The target was the lipocalin-like domain-containing protein from Saccharophagus degradans.

Target sequence: MGCTQKVPTDSAALIGEWRLKAITYSDGEFRQMESGNRVEFTSTDIMESIKGYGKRRYSYSREDNVLVLTSGADKVVWSILSQQQDVLSVETPIGVYQLVKH

Starting nanobody (VHH), numbered sequentially along the chain: QVQLVESGGGLVQAGDSLTLSCAASGRTSSILNLGWFRQHPGKEREFVASIFVVDGSTYYADSVKGRFTISRDDVKNMVYLQMNSLKPEDTAVYYCAARARVRVDGVIRAKRYWGQGTQVTVSS

All structures and binding effects here were model predictions, and experiments might show otherwise.

The first variant made the nanobody mutations L32G and Y59V, and it came out far behind the starting design in the prediction. L32 in CDR1 had rested against target Y53, while Y59 in CDR2 had lain along target F30, R31 and Q32 and hydrogen-bonded to the Q32 backbone. The variant could not be placed reliably on the target, perhaps because both mutations removed contact surface.

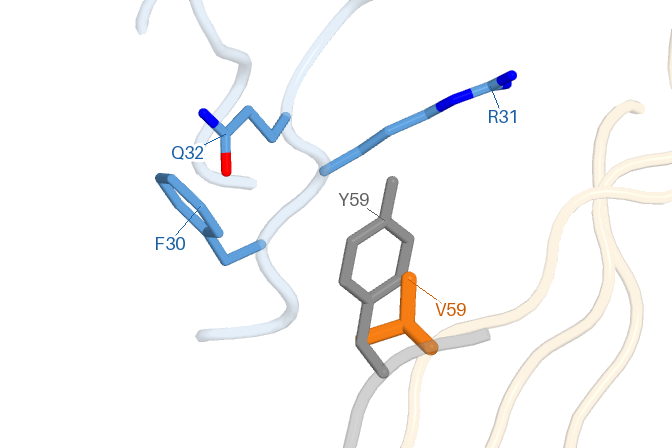
Binder mutation Y59V is shown beside target F30, R31 and Q32, with the old side chain gray, the new one orange and target residues blue. Throughout, dashed lines are the polar contacts of just the one model drawn; only those that persist from model to model count as bonds in the text.

Y59S, R103K and R109F together were predicted to boost binding, and this variant became the running best. S59 traded the tyrosine's broad contact for packing and a backbone hydrogen bond at target F30. Binder F47 also reached F30, and binder S50 gained a hydrogen bond to target E29, suggesting that the small serine let this strand sit closer. In CDR3, K103 gave up a salt bridge to target D74, and F109 only grazed target P93. No mutation's share was isolated.

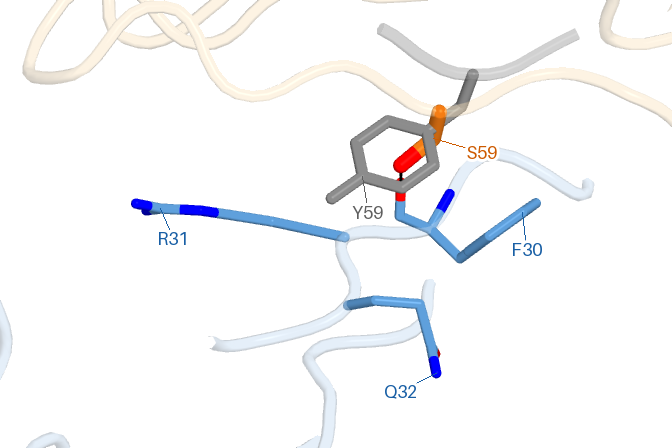
Binder mutation Y59S is shown with target F30, R31 and Q32.

With V54L, S59H and A110L, predicted binding was much weaker than for the running best. Binder V54 had touched target G52, S59 had bonded to the target F30 backbone, and A110 had shared a backbone hydrogen bond with target P93. No dependable pose emerged. All three replacements were larger, so crowding was a plausible cause.

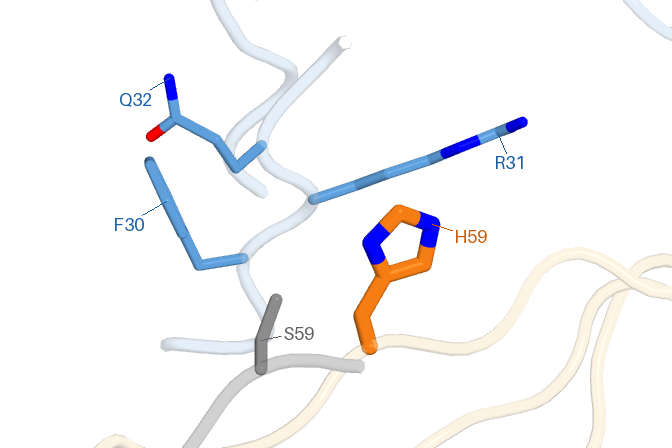
Binder mutation S59H appears alongside target F30, R31 and Q32.

A variant carrying V54P, A110I and R112A fell far behind in the prediction. Alanine could not keep the salt bridges from binder R112 to target D27 and E29. Proline also constrained the backbone near target G52, and isoleucine added bulk beside target P93. With the binding mode uncertain, any of these could have been responsible.

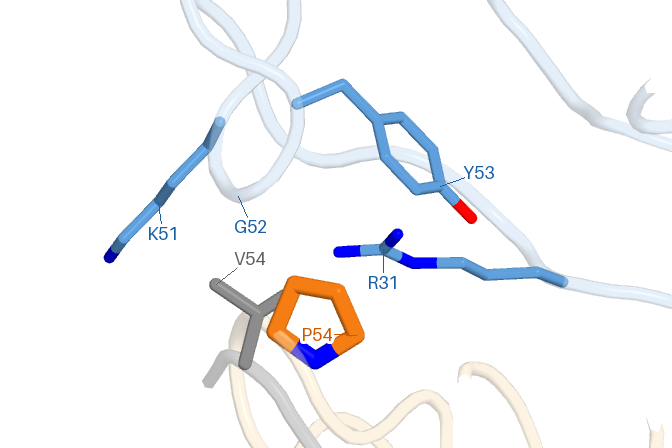
Binder mutation V54P is overlaid on the earlier design's pose, near target R31, K51, G52 and Y53.

Pairing V54Y with S57T made predicted binding stronger, and both mutations were carried forward. Y54 covered target K51 as well as G52, plausibly because an aromatic ring can lie along a lysine's hydrocarbon stem. T57 exchanged the serine's hydrogen bond to target R31 for contact with target E34. Binder L32, N33 and F52 gained contacts with target G52, E29 and K51, respectively. Binder D55 lost its salt bridge to R31, but binder R101 no longer sat near the like charge of target R56.

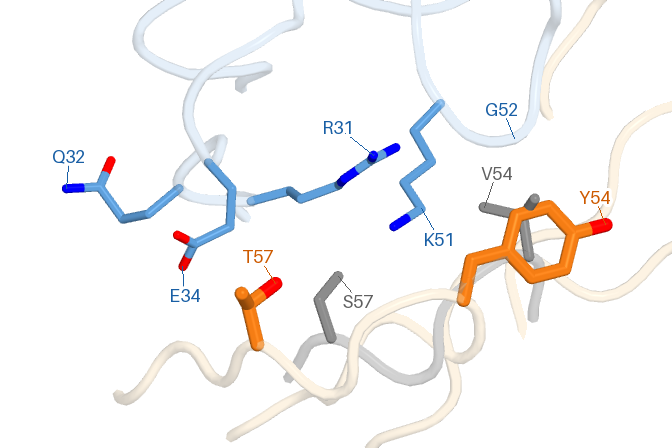
Binder mutations V54Y and S57T are shown with target R31, Q32, E34, K51 and G52.

The CDR3 mutations G106N and F109I were predicted to diminish binding sharply. N106 hydrogen-bonded to target D74, which glycine had hardly reached, and binder D55 regained its salt bridge to target R31. However, I109 only brushed target P93, against which F109 had by then settled, and binder A110 lost its backbone hydrogen bond to that proline. Loosening the loop there may have outweighed the polar gains.

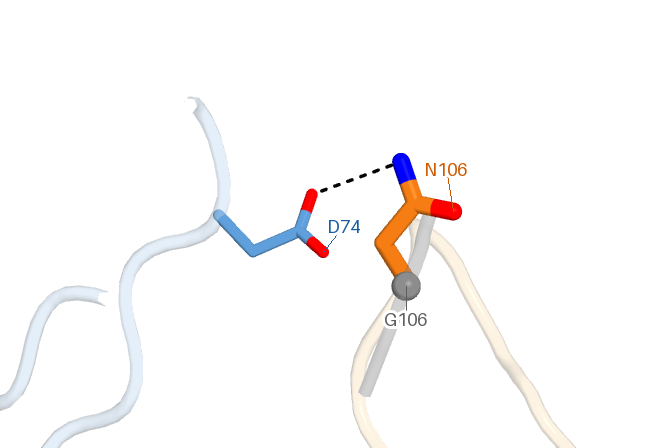
Binder mutation G106N is drawn next to target D74.

R99Q with F109Y came out far behind the running best in the prediction. Binder R99 had leaned on target Y25 and formed salt bridges with target D27 and E29, a charge pairing that neutral glutamine could not supply. That was a likely reason no convincing complex formed, although the hydroxyl added near target P93 could also have mattered.

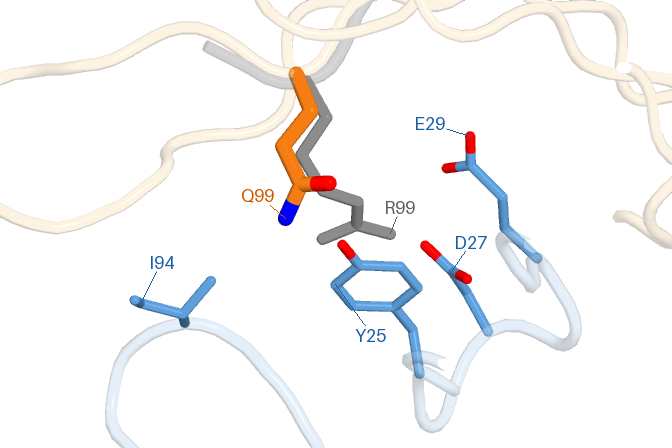
Binder mutation R99Q is overlaid on the earlier design's pose, with target Y25, D27, E29 and I94.

Predicted binding was much weaker after F52M and T57L in CDR2. Binder F52 had lain against target R31 and K51, and T57 against target E34. The variant had no trustworthy pose to inspect, but flexible methionine may have been a poor substitute for a flat ring against those long side chains, and leucine offered the glutamate no polar partner.

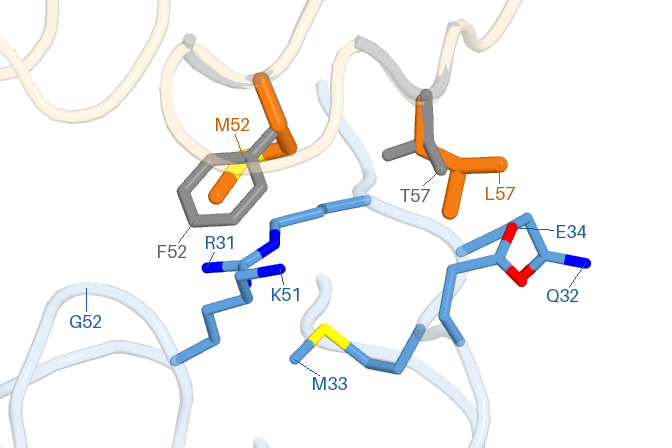
Binder mutations F52M and T57L are overlaid on the earlier design's pose, near target R31, E34 and K51.

T57S and S59Y, which restored two starting residues, were predicted to diminish binding greatly. They replaced the threonine touching target E34 and the serine bonded to the target F30 backbone, and the pose became uncertain. Since both restored residues had been accommodated in the starting design, their effect apparently depended on the mutations adopted since.

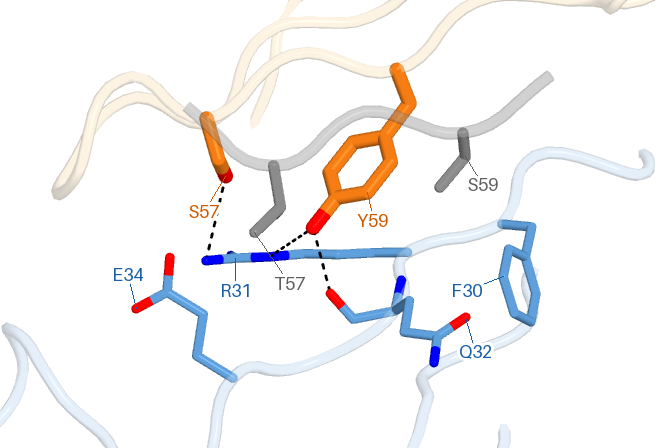
Binder mutations S59Y and T57S appear with target F30, R31, Q32 and E34.

Combining L32Y and R99S left the nanobody far behind in the prediction, with no reliable placement. Binder L32 had contacted target G52 and Y53, where tyrosine may have fitted poorly. Serine lacked both the reach and the charge with which R99 had engaged target Y25, D27 and E29. This again suggested a need for the arginine, without isolating it.

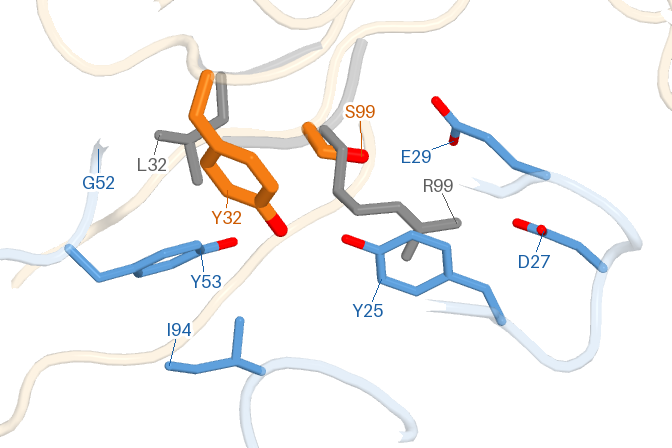
Binder mutations L32Y and R99S are overlaid on the earlier design's pose, with target Y25, D27, E29, G52 and Y53.

For Y54R with D105S, predicted binding was weaker. R54 kept contact with target G52 but lost target K51, as might be expected of a positive charge placed beside a lysine. Binder F52 also lost K51, and binder I108 parted from target Y53. Position 105 went from a marginal contact with target D74 to no consistent contact, so the visible losses pointed more toward position 54.

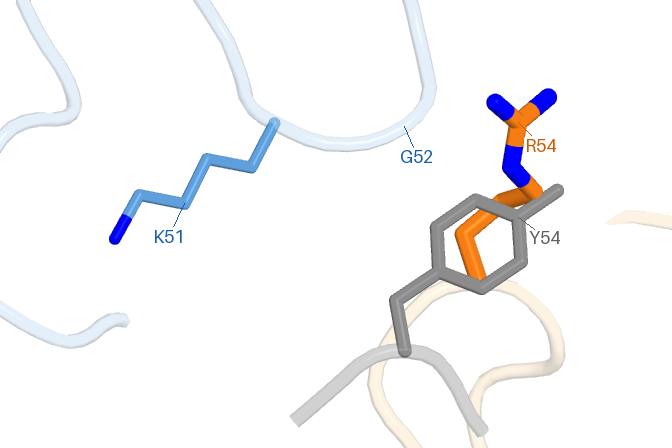
Binder mutation Y54R is shown beside target K51 and G52.

The variant with D105L and R112S came out far behind in the prediction. S112 hydrogen-bonded to target D27 but could not replace the arginine's salt bridges to D27 and E29. Binder N33 also lost its hold on E29, and binder F47 separated from target G28. L105 found no steady partner, so a weakened grip on the acidic patch seemed the likelier explanation.

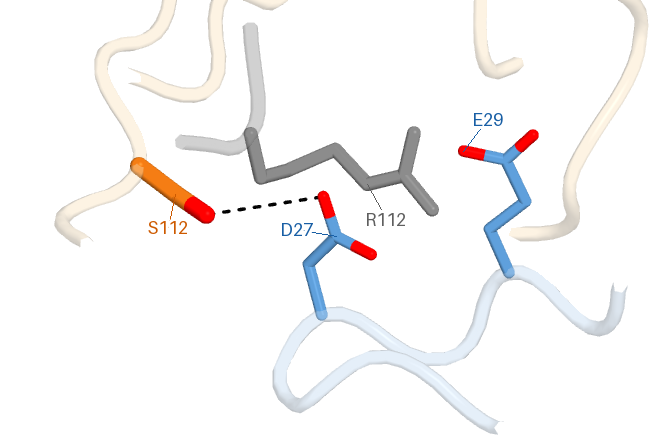
Binder mutation R112S is drawn with target D27 and E29.

Y54V, T57I and F109R were predicted to diminish binding. Valine reached target G52 but not K51, I57 stayed against target E34, and R109 made only glancing contact with target P93. Binder L32 lost G52 and binder N33 lost target E29. The returning salt bridge between binder D55 and target R31 apparently did not make up for the reduced packing.

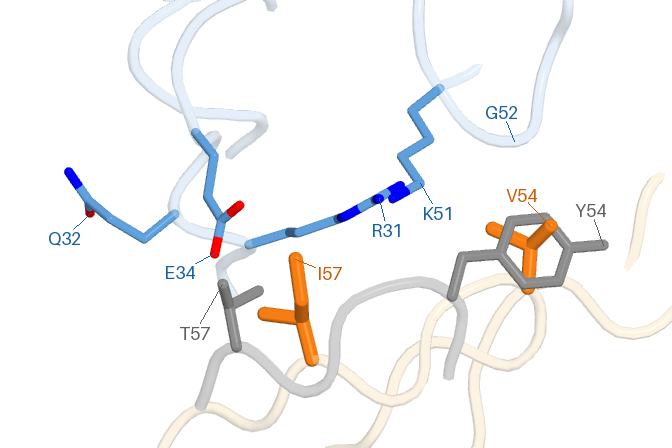
Binder mutations Y54V and T57I are shown among target R31, Q32, E34, K51 and G52.

With T57N and I108L, the nanobody came out behind the running best in the prediction. N57 kept contact with target E34 and added a hydrogen bond to it. L108 remained on target Y53 but exchanged target R56 for I94. These contacts did not clearly explain the decline.

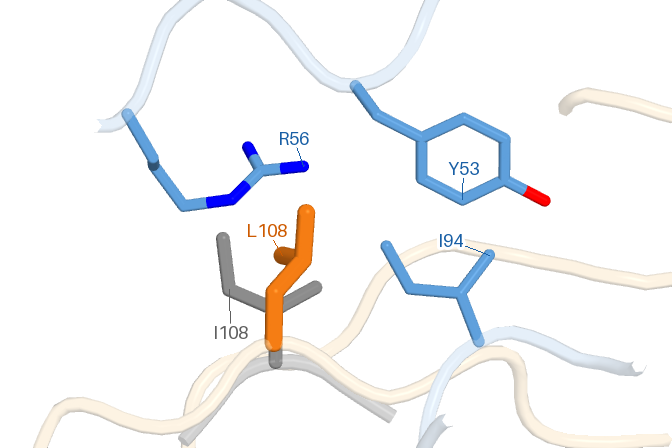
Binder mutation I108L appears beside target Y53, R56 and I94.

D55Q together with R101F made predicted binding much weaker. Binder D55 had only skimmed target E34 and K51, while binder R101 had rested on target Y53. A rigid ring may not have fitted where the flexible arginine lay, but no credible pose was found and the cause remained open.

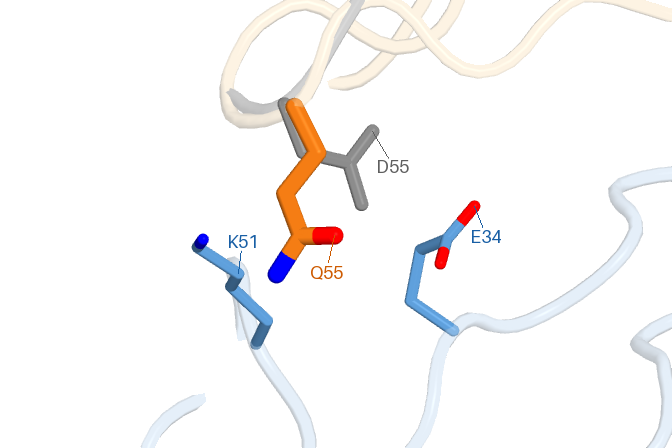
Binder mutation D55Q is overlaid on the earlier design's pose, near target E34 and K51.

L32R and G106N came out ahead in the prediction and joined the running best. R32 preserved the leucine's contacts with target G52 and Y53 and added a hydrogen bond to the G52 backbone, consistent with a long stem that packs and a tip that donates hydrogen bonds. N106 again bonded to target D74. Binder A110 gained contact with Y53, while binder F52 lost target K51. That G106N was tolerated here cast suspicion on F109I in their earlier pairing.

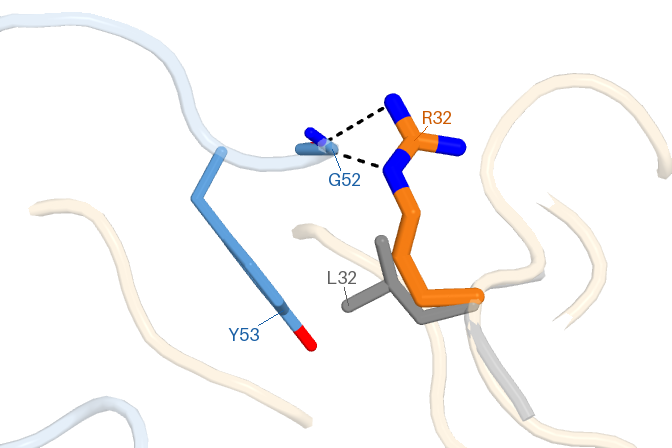
Binder mutation L32R is shown with target G52 and Y53.

S50I with R99K was predicted to diminish binding severely, leaving no well-defined pose. Binder S50 and R99 had both engaged target E29. Isoleucine removed a hydrogen-bonding hydroxyl and added nonpolar bulk beside that carboxylate. Lysine kept the charge but lacked the broad guanidinium group that had bridged target D27 and E29. Either could have caused the loss.

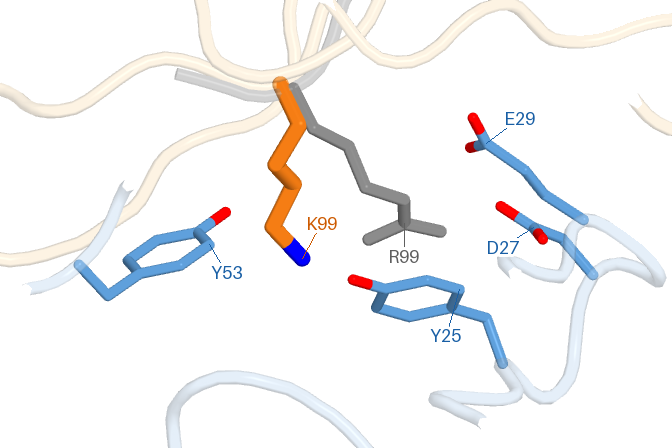
Binder mutation R99K is overlaid on the earlier design's pose, with target Y25, D27, E29 and Y53.

The best design overall carried L32R, V54Y, S57T, Y59S, R103K, G106N and R109F. Its predicted binding was much stronger than that of the starting nanobody, and its interface was modelled with confidence.

Final sequence: QVQLVESGGGLVQAGDSLTLSCAASGRTSSIRNLGWFRQHPGKEREFVASIFVYDGTTSYADSVKGRFTISRDDVKNMVYLQMNSLKPEDTAVYYCAARARVKVDNVIFAKRYWGQGTQVTVSS

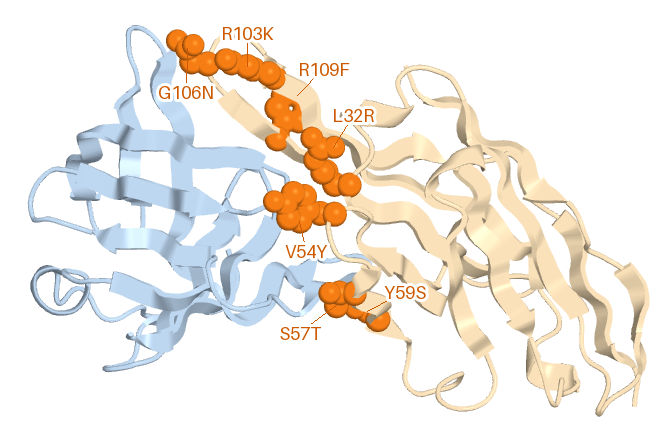
The whole final complex is shown with the target pale blue, the binder pale orange and side chains that differ from the start as orange spheres.

The predictions favored a binder that met the target's acidic D27 and E29 with arginines at positions 99 and 112, supported by small polar N33 and S50 bonding to E29. Along the same stretch, binder F37 and F47 covered target D27 through F30, and a small serine at binder position 59 reached the F30 backbone. Aromatic F52 and Y54 suited the long side chains of target R31 and K51, while binder R32 combined packing on target G52 and Y53 with a hydrogen bond to the backbone.

In CDR3, the favored arrangement set hydrophobic V107, I108, F109 and a small A110 against the surface formed by target Y53, V76, P93 and I94, and preserved the backbone hydrogen bond from A110 to P93. Binder R101 also lay on Y53, and N106 gave target D74 a polar partner.

The predictions argued against replacing binder R99 or R112, enlarging S50, S59 or A110, or removing the rings at 52, 54 and 109, although these mutations were always tested alongside others. An extra polar contact with target R31, E34 or D74 did not ensure stronger predicted binding, particularly when packing around P93 loosened.